A nanobody against ubiquitin-like small modifier protein 1 from Symbiobacterium

A phenylalanine on one of the target's strands is the landmark of this site, with a tyrosine, a methionine and a valine nearby and charged residues to either side. The target is ubiquitin-like small modifier protein 1 from Symbiobacterium, possibly one domain of it, and the binder is a nanobody of 120 residues. Every structure and binding outcome described here is a computational prediction, not a measurement.

Target sequence: MRIRLYGLLRDAAERQTALEMDVCEGETVGSLIDRLVAKYPRMRPLLFERPGVLYRHVMIVRNGRDVRDGEGLATPVLPDDEMAIFPPSAGG

Starting nanobody: DVQLVESGGGLVQPGGSLRLSCAASGDDVRIAIMGWYRQAPGKQRELVATIWDDGVTNYADSVKGRFTISRDNAKNTVYLQMNSLRPEDTAVYYCNAFALDPDDYPGKYWGQGTLVTVSS

Co-folded model of the target and the binder:
Amino acid sequence: MRIRLYGLLRDAAERQTALEMDVCEGETVGSLIDRLVAKYPRMRPLLFERPGVLYRHVMIVRNGRDVRDGEGLATPVLPDDEMAIFPPSAGG
Amino acid sequence: DVQLVESGGGLVQPGGSLRLSCAASGDDVRIAIMGWYRQAPGKQRELVATIWDDGVTNYADSVKGRFTISRDNAKNTVYLQMNSLRPEDTAVYYCNAFALDPDDYPGKYWGQGTLVTVSS
Repeated sequence: MRIRLYGLLRDAAERQTALEMDVCEGETVGSLIDRLVAKYPRMRPLLFERPGVLYRHVMIVRNGRDVRDGEGLATPVLPDDEMAIFPPSAGG
Repeated sequence: DVQLVESGGGLVQPGGSLRLSCAASGDDVRIAIMGWYRQAPGKQRELVATIWDDGVTNYADSVKGRFTISRDNAKNTVYLQMNSLRPEDTAVYYCNAFALDPDDYPGKYWGQGTLVTVSS
């Protein structure tokens, strides 16, 4: 699956604007994000307020749908999915 | 701030065609993702089609082969060409966009909707 990165996430991912990741059987948005953060640890403070809890302004879009409008981190993912991750702004 | 304005809805016979348009306006916003949702009476709103700023598209299975999404990035406008329309396509169609302001702050935006009725 393809994951588009925005803002400071690009810096945390070695300046990549998008990533390709394999999808494990039974994978969810949450487990995919955990694997992503394991590979790029500098993403963790950009995405999570505390373990398992995304910052309110983090937006994750899967196939054109904000995951918060559905099952959130429990949303299943498939190998051909298109995803974008928008971190919160840096703030003033 | 982003405003989305849909047009092109109306009454059409089964087997007919319609083209929906949605223009996005706003100061210095980068539109990453645009798309169309629909909501039939008594049903939940469902995703119809999405187009990404790199040209990648996604479609609901129910519209594949009949609907085509396209976008003009210079005009921040998305189109939905709907062919071979069926009565079950009757719904209010909503334009949707995901955008970034100049400081990369994300936003999600909805249009007011345009009614499509497919009926004899």

Numbering runs sequentially along each chain and follows no antibody scheme. In the starting model, the landmark F86 is touched by the binder's A32 and I33 from CDR1 and by L100 and P106 from CDR3. CDR2 lies toward the target's R2, R4 and E82. Each mutant carries one substitution in the binder and is compared with the reference, meaning the best design so far.

The L100R mutant, changed in CDR3, is predicted to bind about as strongly as the reference. Leucine rests against the target's Y6 and F86, and arginine keeps both contacts while bringing its positive charge near the target's R10. Its long hydrocarbon stem probably stands in for leucine, with no net benefit. L100 stays.

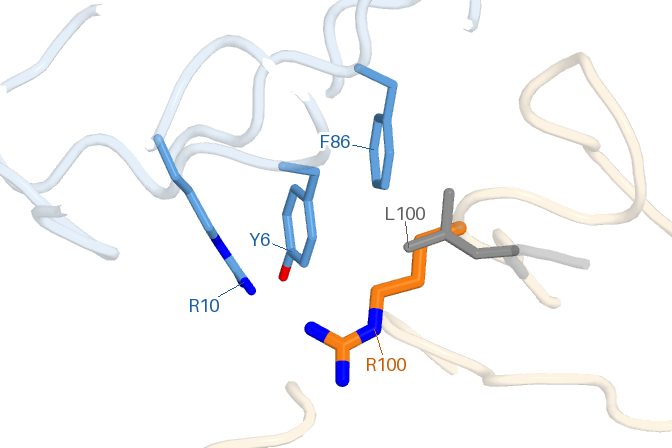
L100R beside the target's Y6, R10 and F86, with the old side chain gray, the new one orange and target residues blue. Dashes in these pictures mark polar contacts in a single prediction; the text follows the consensus of the predictions, so the two can differ.

Introducing N96S, at the base of CDR3, is expected to lower binding. Asparagine only grazes the target's G64, and serine has no consistent contact with the target. So faint a contact does not readily explain the loss, and N96 is kept.

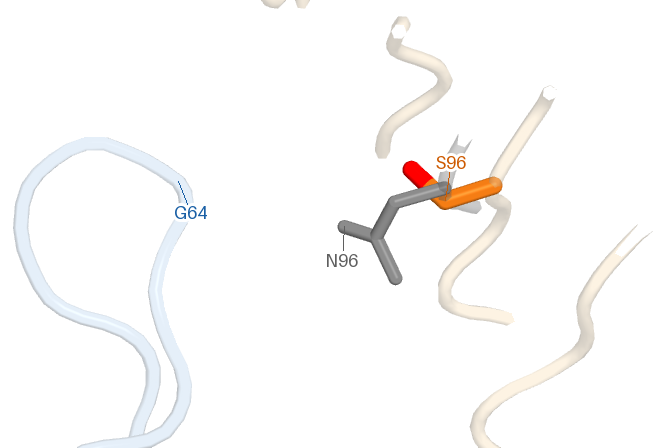
N96S with the target's G64.

Between the reference and the CDR2 mutant W52S, the reference is by far the better predicted binder. Tryptophan spreads across the target's R4, N63, E82, M83 and A84, whereas serine reaches only R4. The small polar side chain presumably leaves much of that surface uncovered.

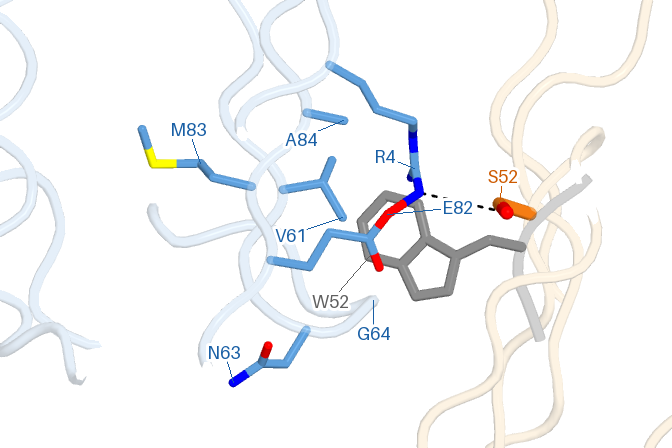
W52S with target residues including R4, N63, E82, M83 and A84.

For D54L, also in CDR2, predicted binding is far weaker than that of the reference. Aspartate forms salt bridges with the target's R2 and R4, while leucine merely leans against R4. The likely cost is that neighboring positive charges lose their negative partner, which a hydrocarbon cannot replace.

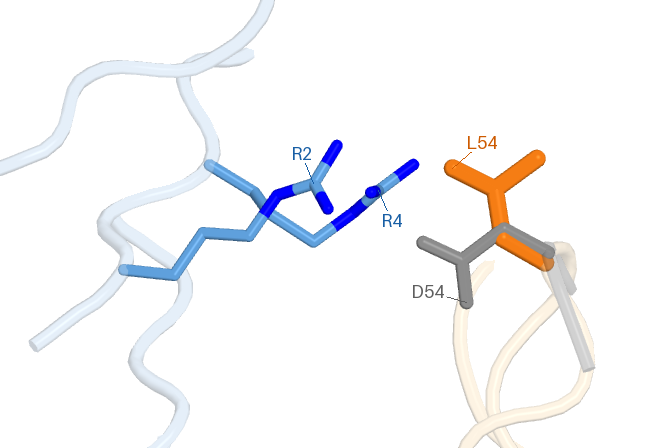
D54L with the target's R2 and R4.

Introducing W52F is predicted to raise binding. Phenylalanine keeps tryptophan's contacts with the target's R4 and E82 and gives up those with N63, M83 and A84. The shorter list does not itself explain the gain, though a compact ring may settle more easily against the stems of the charged side chains. This mutant becomes the reference.

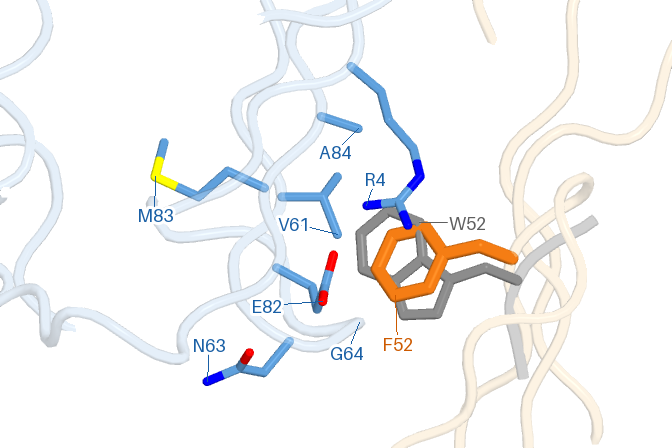
W52F with target residues including R4, N63, E82, M83 and A84.

Set against F52E, the new reference is much the stronger binder in the predictions. The mutant docks in a different pose, where glutamate leaves the target's R4 and E82 to touch Y6, hydrogen bond to the backbone of G7 and form a salt bridge with R10. Losing the ring and placing a negative charge near the target's E82 may both disfavor the original pose. Attractive contacts at one residue say little when the whole binder has moved.

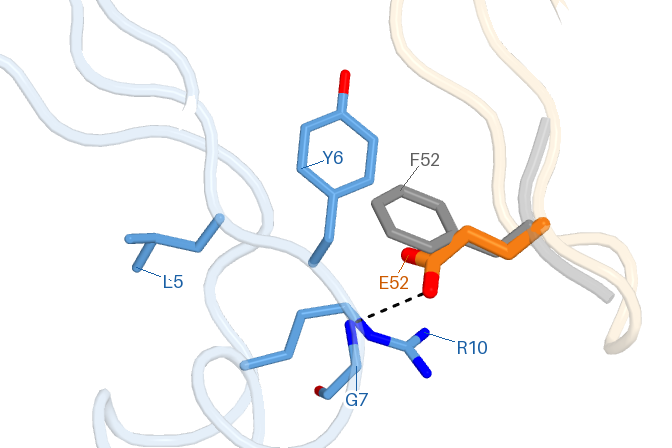
F52E with the target's L5, Y6, G7 and R10, the old binder laid onto the new pose.

The CDR3 mutant Y105Q is computed to bind more strongly than the reference. Tyrosine simply lies against the target's S89; glutamine keeps that contact and adds a hydrogen bond to the backbone of the same residue. A flexible amide seems better suited than a bulky ring to the exposed backbone of this loop. The reference now carries both W52F and Y105Q.

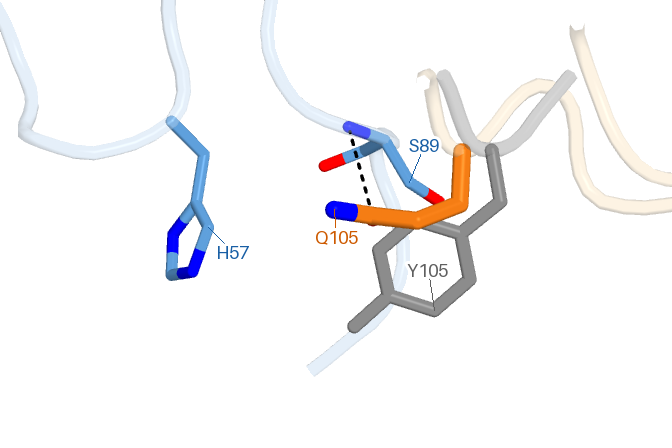
Y105Q with the target's H57 and S89.

Introducing D53M in CDR2 lowers predicted binding. In the reference, aspartate hydrogen bonds to the target's Y6, but methionine finds no lasting partner on the target. Its largely nonpolar side chain is a poor acceptor for the tyrosine hydroxyl, which plausibly accounts for the loss.

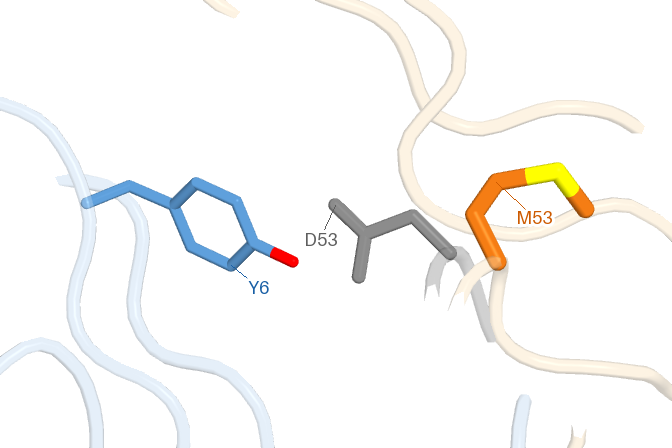
D53M with the target's Y6.

Of the reference and the CDR3 mutant D104G, neither is clearly the better predicted binder. Aspartate brushes the target's G7, P87 and S89, and glycine still brushes the last two. Next door, the binder's Q105 trades its close packing against the target's S89 for contact with H57. The side chain at 104 appears to contribute little, and the reference is unchanged.

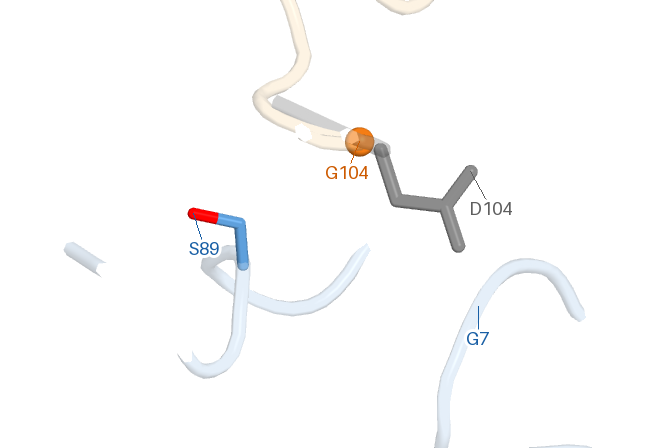
D104G with the target's G7 and S89.

With F52V, the modelled binding is weaker than that of the reference. Valine touches the target's R4 but, unlike phenylalanine, misses E82. The binder's D53 also loses its hydrogen bond to the target's Y6, and D54 its salt bridge with R2. This suggests that the ring helps position the neighboring CDR2 residues, and that being hydrophobic is not enough.

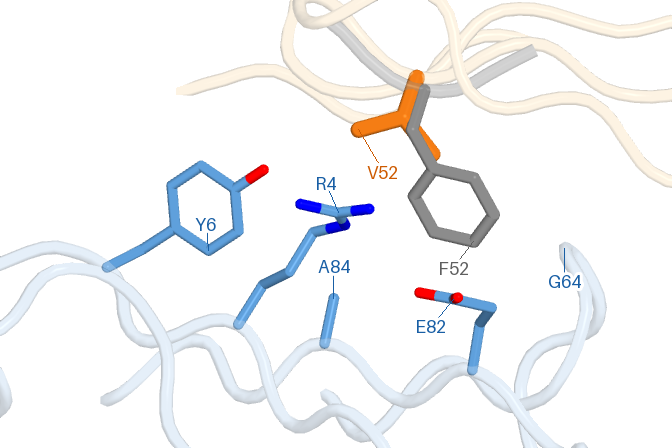
F52V with target residues including R4, Y6 and E82.

Introducing D53S is expected to weaken binding. The hydrogen bond from aspartate to the target's Y6 disappears, and serine makes no stable contact in its place. Serine can form hydrogen bonds, but it is shorter and uncharged, so it may lack the reach or the accepting strength needed here.

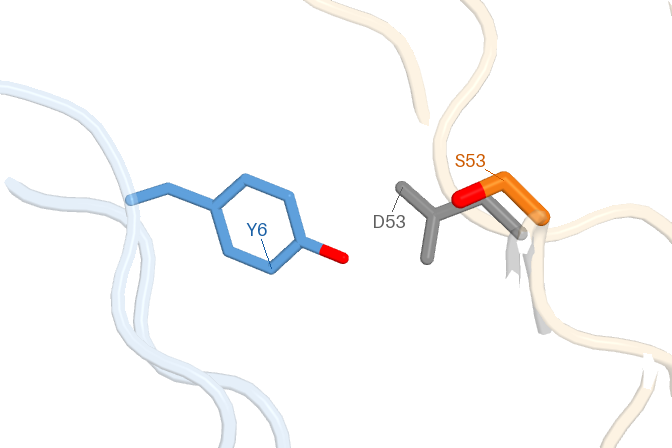
D53S with the target's Y6.

Comparing D53E with the reference, the predictions favor neither. Glutamate preserves aspartate's hydrogen bond to the target's Y6, although the binder's Q105 loses its bond to the backbone of the target's S89. A carboxylate of either length seems to serve at position 53. With nothing gained, D53 remains.

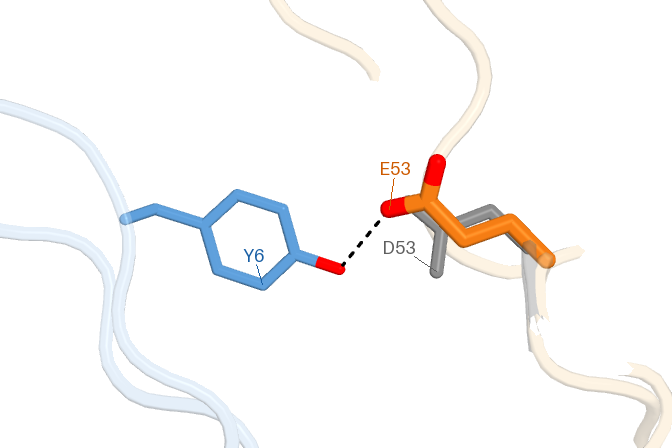
D53E with the target's Y6.

The CDR1 mutant A32W is predicted to bind far less strongly than the reference. Tryptophan touches the target's Y6 and F86, just as alanine does, but its surroundings shift. The binder's L100 loses contact with the target's Y6 and Q105 loses its hydrogen bond to the S89 backbone, while the binder's V56 picks up the target's R4. The large ring probably crowds a space that a methyl group already fills.

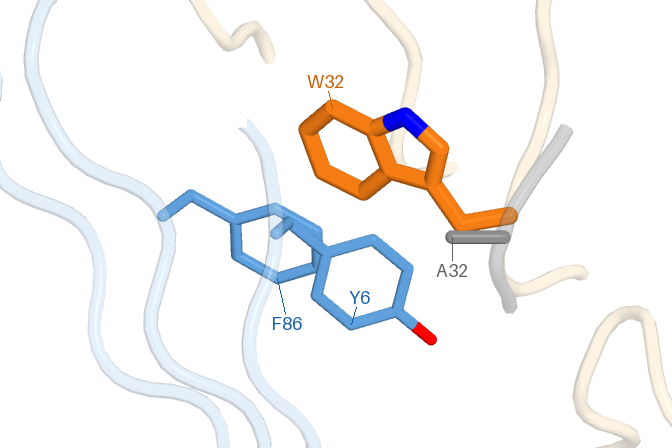
A32W with the target's Y6 and F86.

Introducing F52Q sharply lowers computed binding. Glutamine replaces the ring's packing against the target's R4 and E82 with a hydrogen bond to R4, and the binder's D53 no longer bonds to the target's Y6. As with serine and glutamate, a polar group here seems a poor exchange for a flat nonpolar surface.

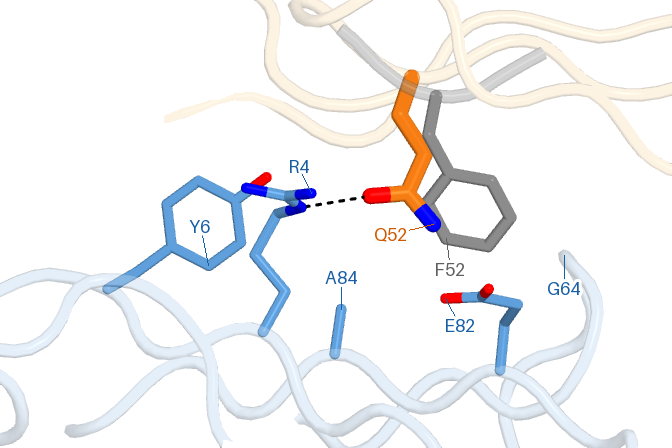
F52Q with target residues including R4, Y6 and E82.

Between the reference and P106E in CDR3, the better predicted binder is the reference. Proline sits against the target's M59 and F86, whereas glutamate only skims M59. The binder's Q105 also loses both its packing and its hydrogen bond with the target's S89. Proline likely does two jobs, covering a hydrophobic patch and stiffening the loop that presents its neighbor.

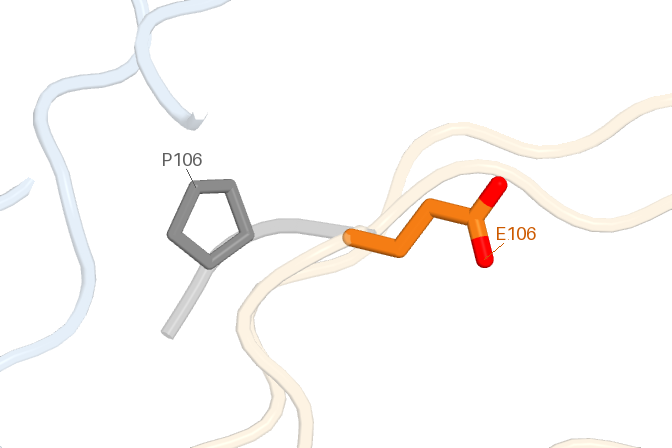
P106E, with the old binder laid onto the new pose and no target residue close enough to be drawn.

For D53I, binding is predicted to fall below that of the reference. Isoleucine cannot take over aspartate's hydrogen bond to the target's Y6 and makes no persistent target contact of its own. Among the side chains tried at 53, only the acidic ones keep that bond, which is the likeliest reason they fare best.

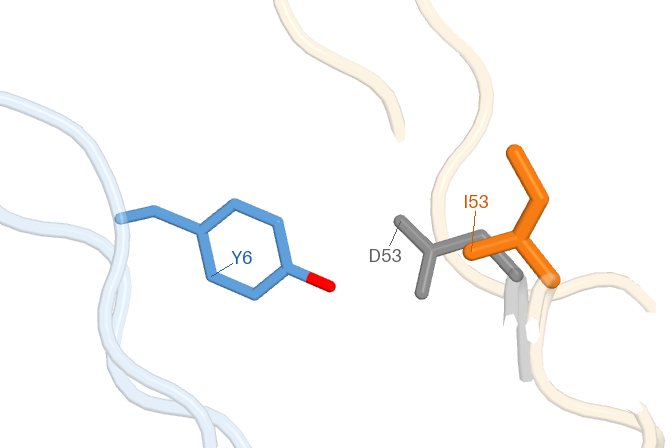
D53I with the target's Y6.

Introducing F52Y is expected to reduce binding. Tyrosine contacts the target's R4 and E82 as phenylalanine does; elsewhere, the binder's V56 loses the target's E82 and the binder's F98 gains the target's G64. These small shifts do not clearly explain the result, though the added hydroxyl may be awkward to accommodate. F52 is kept.

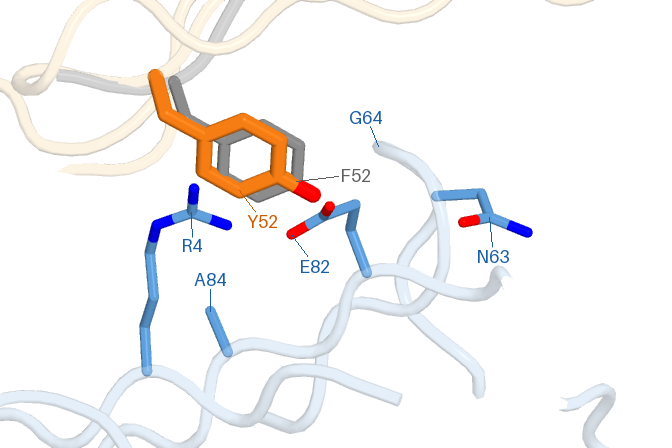
F52Y with target residues including R4, N63, G64 and E82.

The best design overall is the nanobody with W52F and Y105Q. It is predicted to bind far better than the starting design, and its interface is modelled with confidence.

Final nanobody: DVQLVESGGGLVQPGGSLRLSCAASGDDVRIAIMGWYRQAPGKQRELVATIFDDGVTNYADSVKGRFTISRDNAKNTVYLQMNSLRPEDTAVYYCNAFALDPDDQPGKYWGQGTLVTVSS

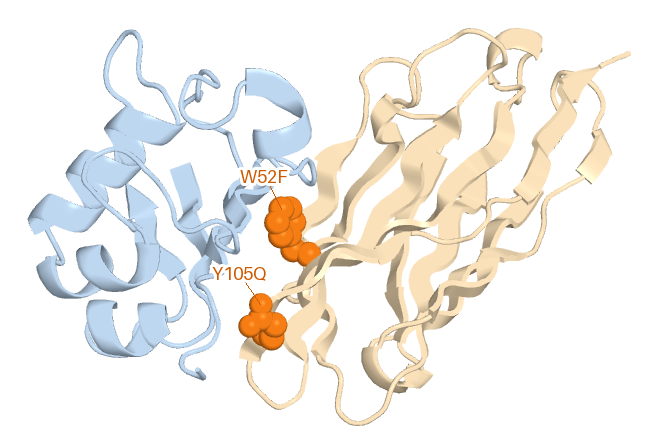
The whole final complex, with the target pale blue, the binder pale orange and the side chains changed by W52F and Y105Q as orange spheres.

The predictions favor a binder that covers the target's F86 and its neighbors Y6, M59 and V61 with closely fitted nonpolar side chains. The binder's A32, I33, F98, L100 and P106 do this. Position 32 does much better with alanine than with tryptophan, and 106 better with proline than with glutamate, while 100 tolerates arginine. I33 and F98 are untested, as are the binder's Y37, which hydrogen bonds to the backbone of the target's G64, and K108, which forms salt bridges with the target's D66 and D69.

In CDR2, the predictions favor phenylalanine at 52 against the target's R4 and E82, a carboxylate at 53 for the target's Y6, and aspartate at 54 for the target's R2 and R4. In CDR3, they favor glutamine over tyrosine at 105, where it bonds to the backbone of the target's S89, and asparagine over serine at 96; position 104 can do without its side chain. The changes to avoid, on this computed evidence, are bulk at 32, loss of the acids at 53 and 54, a charge in place of proline at 106, and above all a nonaromatic polar or charged residue at 52, where even tryptophan, tyrosine and valine fall short of phenylalanine.